User: Which surface of the target does this binder cover? The target is the LCCL domain-containing protein from Leptospiraceae bacterium, and the binder is a minibinder of 78 residues.
Target sequence: MQRIPRTVGVSLAMALSLTFFLSGCGPEPIDVTCNQSVEDLQATQKSQENLYVVRCPANCSDGSLWGTDVYTTDSSICTAARHAGLMGQEGGEAEIEILPGRKSYEGSMRNGVRTGDWPEYKSSFTVR
Starting binder sequence: NPAPAGGNATQAERDAQYIAKIPELVEKVRSAQAQGTEVGRRLAQLHWDKLKEMREQFKEDPVLVAALDRAIAESKPQ

This is the structural model for those sequences.
Amino acid sequence: MQRIPRTVGVSLAMALSLTFFLSGCGPEPIDVTCNQSVEDLQATQKSQENLYVVRCPANCSDGSLWGTDVYTTDSSICTAARHAGLMGQEGGEAEIEILPGRKSYEGSMRNGVRTGDWPEYKSSFTVR
Amino acid sequence: NPAPAGGNATQAERDAQYIAKIPELVEKVRSAQAQGTEVGRRLAQLHWDKLKEMREQFKEDPVLVAALDRAIAESKPQ
């Protein structure tokens, strides 16, 4: 039984953590509707970020969505979270990261959600 | 598992997928205008501009151009 407790390592890191007391509070979640896209969300925000945390209501599976894993920014946020398997019918929180546009997006059927193909689009996002 | 039948969808299947976005954008324009707020007017303009961007992107597709021209004319915000 040679388990070294991780708590000891954490203690040492805390002793030297003068450099890094993070922080780490992510952005406060934004309540969104089932069909709201990243572009809709951005239009309501005073500043533009590359990262958003959103809170999705239940049963968001009918919004329009283009792509797989990486989606066009006019795709529905909460439907993307369902497609990606990050939340079930209950909804919940998801993290949205803005990415560069792609020359194409391939649709798929995942987790009971169908997405469409799209050609080139100016901006993308992923969920996690 | 093989790609779905029509994994590269035919033009008619792609047109059907792309056309489905048009009534959603039109409804977003109308709903945003109905709010009667500055945010609502900004959102209405955003969605109407998406219809125009879509029209330019698909300008070589007469089925989409016809549907988009109707939607752009019918949904113009204040």

Reply: It covers a patch centered on two target tryptophans, Trp66 and Trp118, with Pro119 alongside. Charged target residues surround them: Glu39, Asp40 and Asp74 are acidic, Lys122 basic. The binder lays two helices here. Helix 1 contributes Gln17, Tyr18, Lys21, Glu24 and Lys28; helix 2 contributes Arg42, His47, Lys50, Glu53, Met54, Gln57 and Phe58. Structures and outcomes alike come from a prediction model, not from measurement, and may not reflect real binding. The starting design is the first template, and a mutant replaces it only if it is predicted to bind better.

User: Binder Lys21 packs on Trp66 and Trp118 and forms a salt bridge with Asp74. Does the Lys21 to Met mutant lose affinity for the target?

Reply: Yes, a loss of affinity is predicted. The model doesn't settle on a placement for Met21, so there are no new contacts to read. A likely reason is charge: methionine is greasy enough for the tryptophans but cannot pair with Asp74.

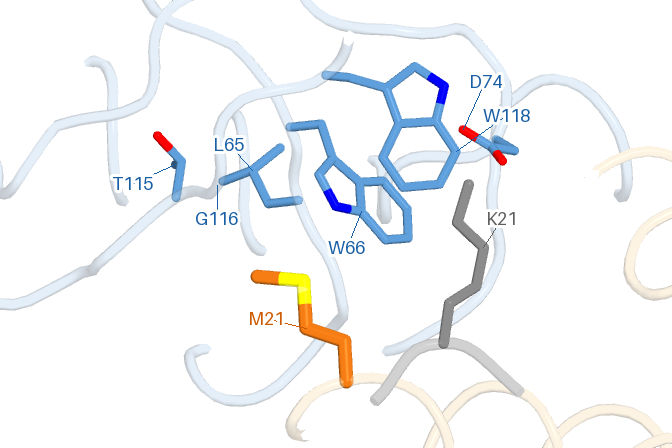
Lys21 to Met near target Trp66, Asp74 and Trp118, with the old side chain in gray, the new one in orange and the target's residues in blue. These views use one predicted model apiece and draw its polar contacts as dashes; the discussion ignores those that don't recur across predictions.

User: Gln17 hydrogen-bonds to the backbone of the target's Asp117. I was wondering whether Gln17 to Glu makes this a weaker binder.

Reply: Yes, a weaker one is expected. Glu17 only grazes Gly116, and the pose shifts: Leu43 gains packing on Asp40, while Lys50 loses its salt bridge with the target's Glu39. Placing a negative charge near Asp117 probably doesn't help.

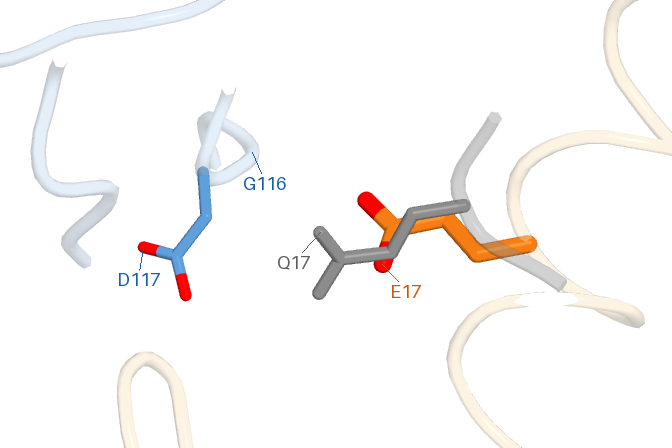
Gln17 to Glu beside target Gly116 and Asp117.

User: Next, a double mutant: Val39 to Thr with Phe58 to Leu. Val39 lightly touches Thr44, and Phe58 packs on Trp118 and Pro119. Stronger or weaker?

Reply: Weaker, by a wide margin, in the prediction. Neither new side chain gets a reliable placement. Leucine lacks the aromatic ring that phenylalanine offers Trp118, which may contribute, but this pair can't show which mutation does the damage.

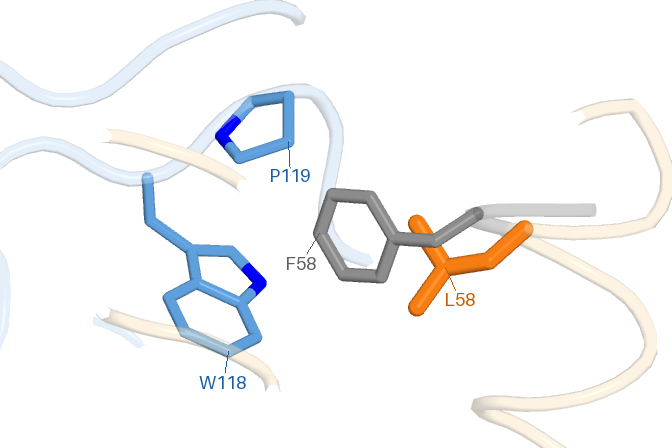
Phe58 to Leu, one of the two mutations, near target Trp118 and Pro119.

User: Met54 packs on Trp118. I'm worried that Met54 to Ser might wreck binding. Should I be?

Reply: Yes, binding is predicted to worsen greatly. The model gives Ser54 no dependable position. Serine is small and polar, so it probably cannot replace methionine's greasy contact with the tryptophan.

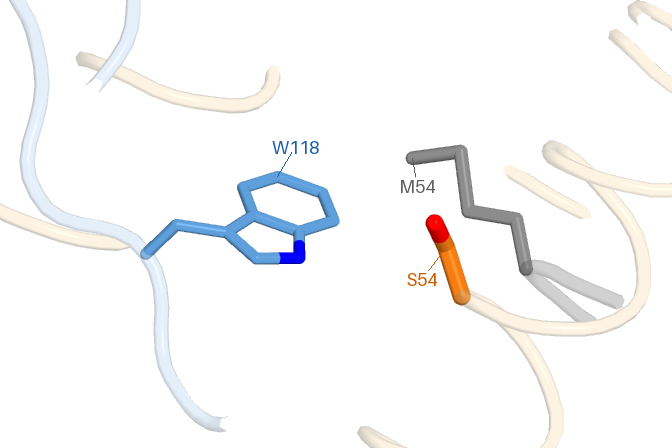
Met54 to Ser near target Trp118.

User: Back to Lys21, with its two tryptophans and its salt bridge to Asp74. What is the expected outcome of Lys21 to Asp?

Reply: Much diminished binding. No trustworthy contacts emerge for Asp21, but the charge is reversed: an acidic side chain would probably be repelled by Asp74, where lysine was attracted.

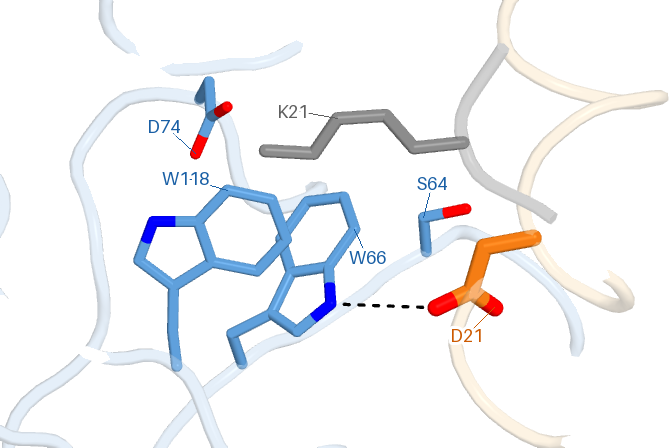
Lys21 to Asp near target Ser64, Trp66, Asp74 and Trp118.

User: Now Ser31 to Thr together with Val39 to Glu. Ser31 has no steady contact with the target, and Val39 only grazes Thr44. Does this double mutant lose affinity?

Reply: No, it is predicted to gain affinity, so both mutations enter the template. The contacts don't explain why. Thr31 still touches nothing steadily, Glu39 of the binder just brushes Ala43, and His47 even loses its hydrogen bond to Asp40. Nor can the gain be assigned to either mutation.

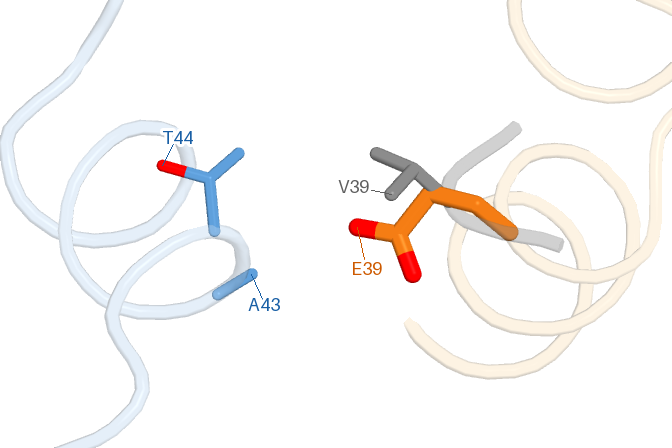
Val39 to Glu, one of the two mutations, near target Ala43 and Thr44.

User: In this new template, Lys28 packs on Asp40 and forms a salt bridge with it, while His47 lightly touches the same residue. Would Lys28 to Ala plus His47 to Asp give a weaker binder?

Reply: Yes, a far weaker one by the model's estimate, with no clear placement for either new residue. Together the mutations remove a positive charge facing Asp40 and add a negative one nearby, which probably turns attraction into repulsion. Their separate shares are unknown.

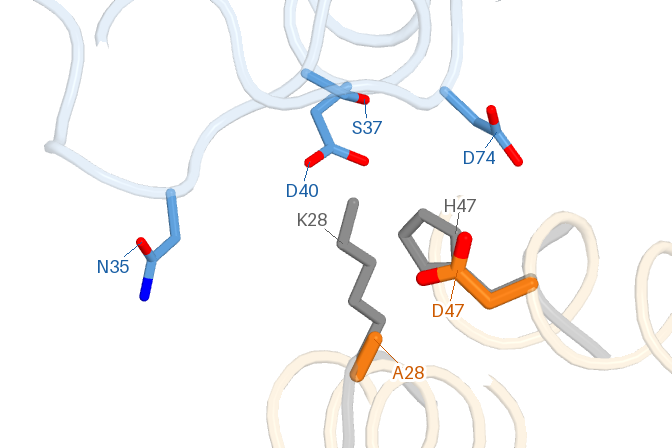
Lys28 to Ala and His47 to Asp near target Asn35, Ser37, Asp40 and Asp74, with the mutant laid onto the earlier design's pose.

User: Pick the right word, stronger or weaker, for Glu39 to Tyr combined with Glu53 to Asp. Binder Glu39 brushes Ala43, and Glu53 forms a salt bridge with Lys122.

Reply: Weaker, and by a large predicted margin. Tyr39 does pack on Thr44, but Asp53 makes no steady contact. Aspartate keeps the negative charge on a shorter side chain, so it may not reach Lys122. The pair alone doesn't divide the blame.

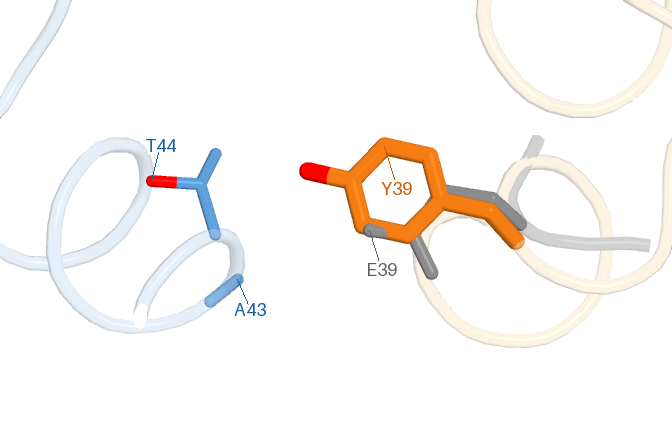
Glu39 to Tyr, one of the two mutations, near target Ala43 and Thr44.

User: Phe58 to Leu comes up again, now alone. The phenylalanine packs on Trp118 and Pro119. Should I worry about binding?

Reply: Yes, binding is predicted to worsen. Leu58 keeps Trp118 but not Pro119, and the pose shifts. Tyr18 trades Pro119 for Trp66; Lys21 gives up Trp118 and its salt bridge with Asp74, gaining Ser64 and a hydrogen bond to Asp74's backbone. Leucine is smaller and has no ring, so it probably fills this spot less well.

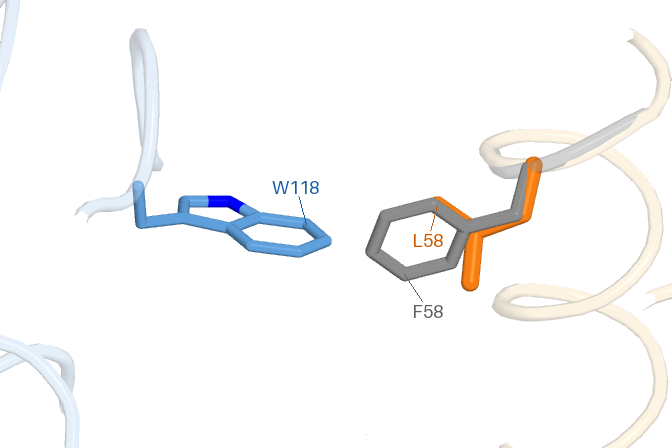
Phe58 to Leu near target Trp118, with the old binder laid onto the new pose.

User: And Glu39 to Tyr alone, where the glutamate only brushes Ala43? What is the expected outcome?

Reply: Probably diminished binding. Tyr39 packs on Thr44 and His47 regains its hydrogen bond to Asp40, but Arg42 loses its hydrogen bond to Ala43's backbone, which may be part of the cost. This mutation thus explains some of the earlier loss with Asp53, though that pair fared worse still.

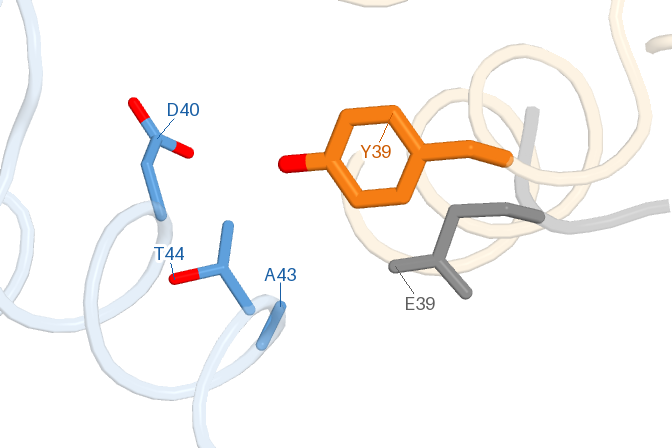
Glu39 to Tyr near target Asp40, Ala43 and Thr44.

User: Lys21 still packs on both tryptophans and pairs with Asp74. Does the Lys21 to Leu mutant lose affinity?

Reply: Yes, a large loss is predicted, with no firm position for Leu21. As with methionine, a greasy side chain leaves Asp74 without a partner, which is the likely problem.

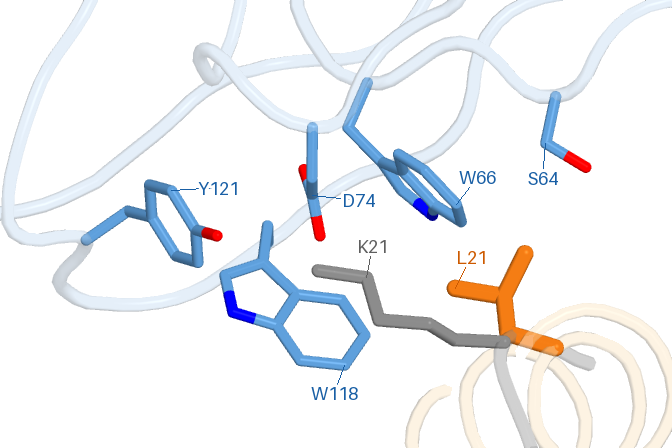
Lys21 to Leu near target Trp66, Asp74 and Trp118, with the mutant laid onto the earlier design's pose.

User: Glu53 forms a salt bridge with Lys122. Could you tell me if Glu53 to Gly makes a weaker binder?

Reply: Much weaker, according to the model, which cannot place this mutant's contacts with any certainty. Glycine has no side chain with which to answer Lys122's charge, a plausible reason for the loss.

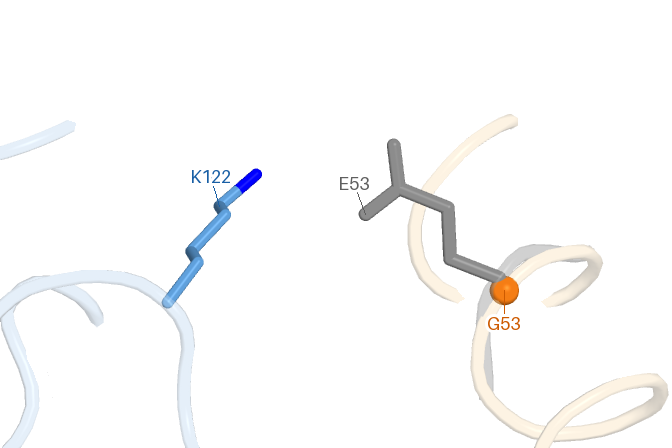
Glu53 to Gly near target Lys122, with the mutant laid onto the earlier design's pose.

User: Gln57 hydrogen-bonds to the backbone of Glu120. Stronger or weaker for Gln57 to Phe?

Reply: Far weaker, as modelled. Phe57 packs on Pro119, but the pose shifts. Tyr18 moves from Pro119 to Trp66, and Glu24 gains a hydrogen bond to Ser64's backbone. Lys21 picks up Ser64 but loses Trp118 and its salt bridge with Asp74, and that lost pairing probably matters.

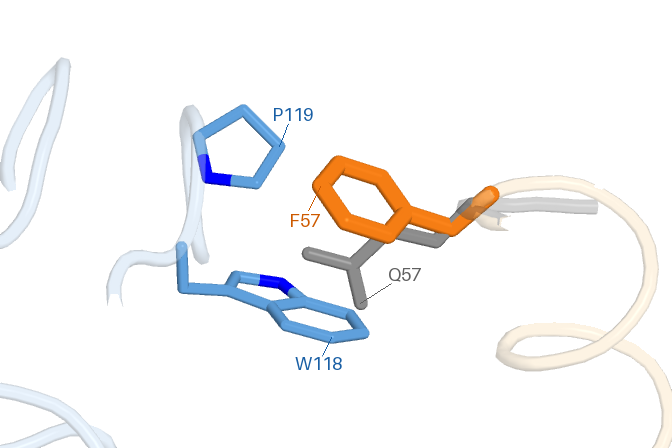
Gln57 to Phe near target Trp118 and Pro119, with the old binder laid onto the new pose.

User: Leu46 grazes Ala43 and Met54 packs on Trp118. Is Leu46 to Phe with Met54 to Ile a worry?

Reply: Yes, binding is predicted to worsen greatly. Phe46 packs on the target's Glu39, but Ile54 has no steady contact. The pose shifts too: Tyr18 gains Trp66, Lys21 loses Trp118 and Asp74, and Lys50 swaps its packing on Glu39 for a hydrogen bond to Tyr121, close to the like-charged Lys122. Losing methionine's hold on Trp118 may contribute, but the two mutations can't be separated.

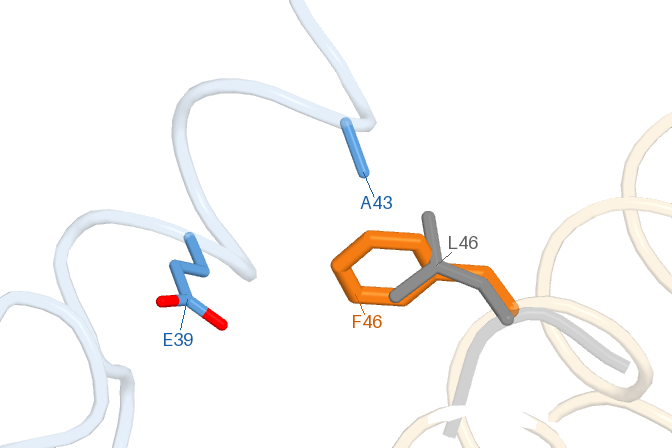
Leu46 to Phe, one of the two mutations, near target Glu39 and Ala43.

User: What is the expected outcome of Lys21 to Tyr, given the lysine's packing on Trp66 and Trp118 and its salt bridge with Asp74?

Reply: Greatly improved binding, so Tyr21 joins the template. It packs on Ser64, Trp66 and Trp118 and hydrogen-bonds to both the side chain and the backbone of Asp74. In the shifted pose, Arg14 packs on Asp117 and forms a salt bridge with it, and Gln17 packs on Trp66; Tyr18 leaves Pro119, and Lys50 leaves Glu39. Tyrosine probably suits the spot because it is both aromatic and polar.

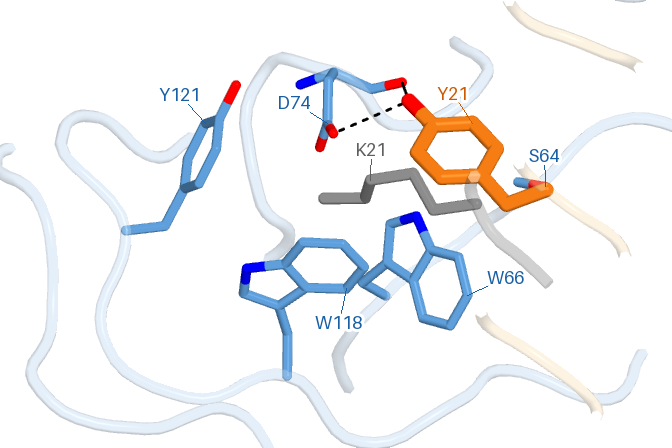
Lys21 to Tyr near target Ser64, Trp66, Asp74 and Trp118.

User: Ile72, on helix 3, has no steady contact with the target. Does Ile72 to Arg lose affinity?

Reply: No, affinity is predicted to be about the same, and the template stays as it is. Arg72 makes no steady contact either, so this position probably lies too far out to matter.

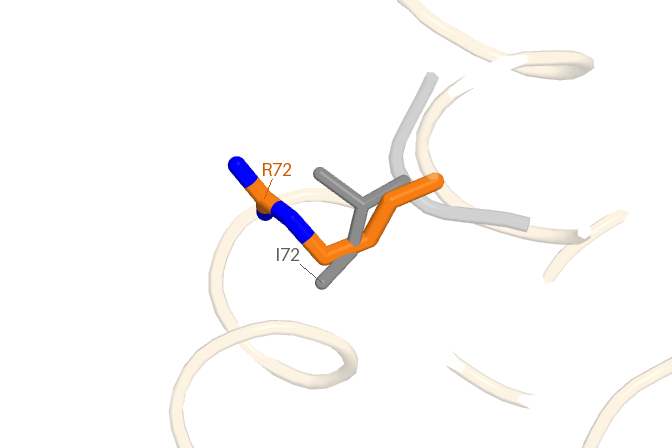
Ile72 to Arg on helix 3, with no target residue close enough to be drawn.

User: In the current template, Tyr18 packs on Trp66 and Trp118 and hydrogen-bonds to Asp117's backbone; Gln57 hydrogen-bonds to Trp118 and to Glu120's backbone. Would Tyr18 to Arg plus Gln57 to Met be weaker?

Reply: Not weaker, just roughly equivalent in the prediction, so neither is carried forward. Arg18 keeps all of Tyr18's contacts. Met57 gives up the hydrogen bonds but packs on Trp118 and Tyr121, and Lys50 regains its salt bridge with Glu39. Gains and losses may simply balance.

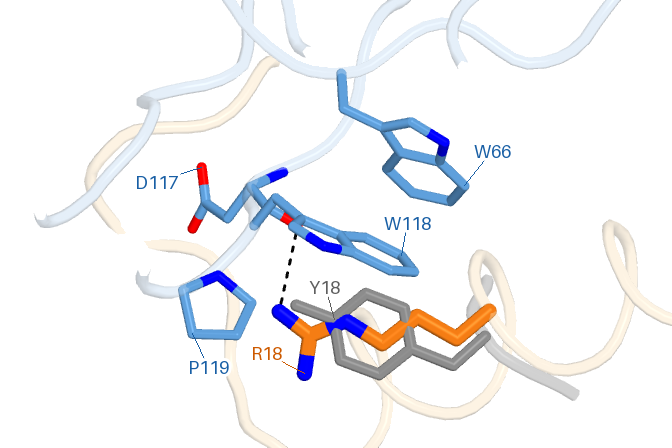
Tyr18 to Arg, one of the two mutations, near target Trp66, Asp117 and Trp118.

User: His47 now hydrogen-bonds to Asp40. Stronger or weaker for His47 to Asn?

Reply: Stronger, the model predicts, and Asn47 enters the template. It makes the same hydrogen bond to Asp40, and Glu24 gains packing on Ser64. Those contacts explain the gain only thinly; perhaps the smaller polar side chain simply fits better.

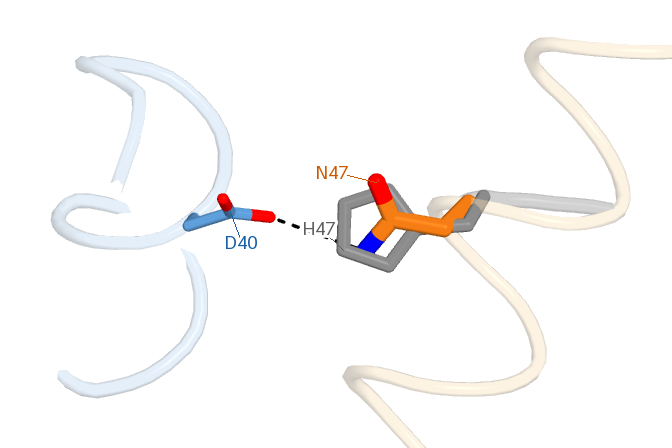
His47 to Asn near target Asp40.

User: Which design is the best overall, and what does it teach about this target?

Reply: It is this last mutant, which carries Tyr21, Thr31, Glu39 and Asn47 and is predicted to bind far better than the starting design.
Final binder sequence: NPAPAGGNATQAERDAQYIAYIPELVEKVRTAQAQGTEEGRRLAQLNWDKLKEMREQFKEDPVLVAALDRAIAESKPQ

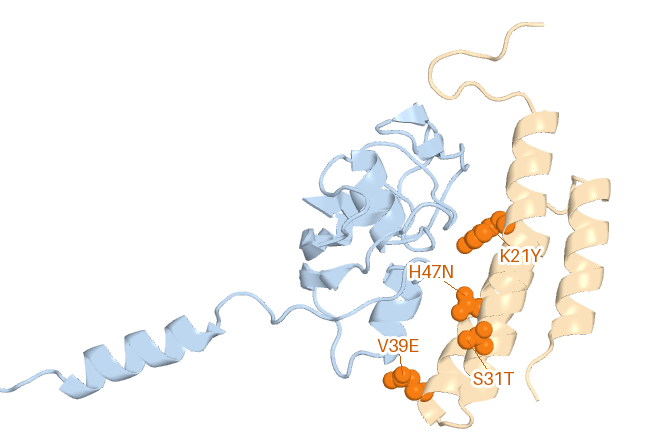
The whole final complex, with the target in pale blue, the binder in pale orange and the side chains that differ from the start as orange spheres.

User: So what does this target want from a binder?

Reply: The predictions favor a firm hold on Trp66 and Trp118, plus charges that complement the rim. Position 21 matters most: it wants a side chain that can both pack on the tryptophans and bond with Asp74. Tyrosine does this best, lysine is second, and methionine, leucine and aspartate all fall short. Position 58 favors phenylalanine over leucine against Trp118 and Pro119. Position 54 favors methionine; serine is costly, and isoleucine is suspect, though tested only alongside Phe46.

Around the rim, position 53 favors glutamate facing Lys122. Glycine is predicted to be poor there, and aspartate looks poor as well, though it was tried only with Tyr39. Near Asp40, position 47 favors neutral, polar asparagine, and keeping Lys28 seems prudent, since the only mutant without it also carried Asp47. Glutamine is preferred over glutamate at position 17, near Asp117. Position 57 tolerates methionine, at least beside Arg18, but not phenylalanine. At position 39, glutamate is favored over tyrosine, though its gain over valine came together with Thr31. Above all, avoid adding acidic side chains beside Asp40, Asp74 or Asp117, and avoid purely greasy ones facing Asp74.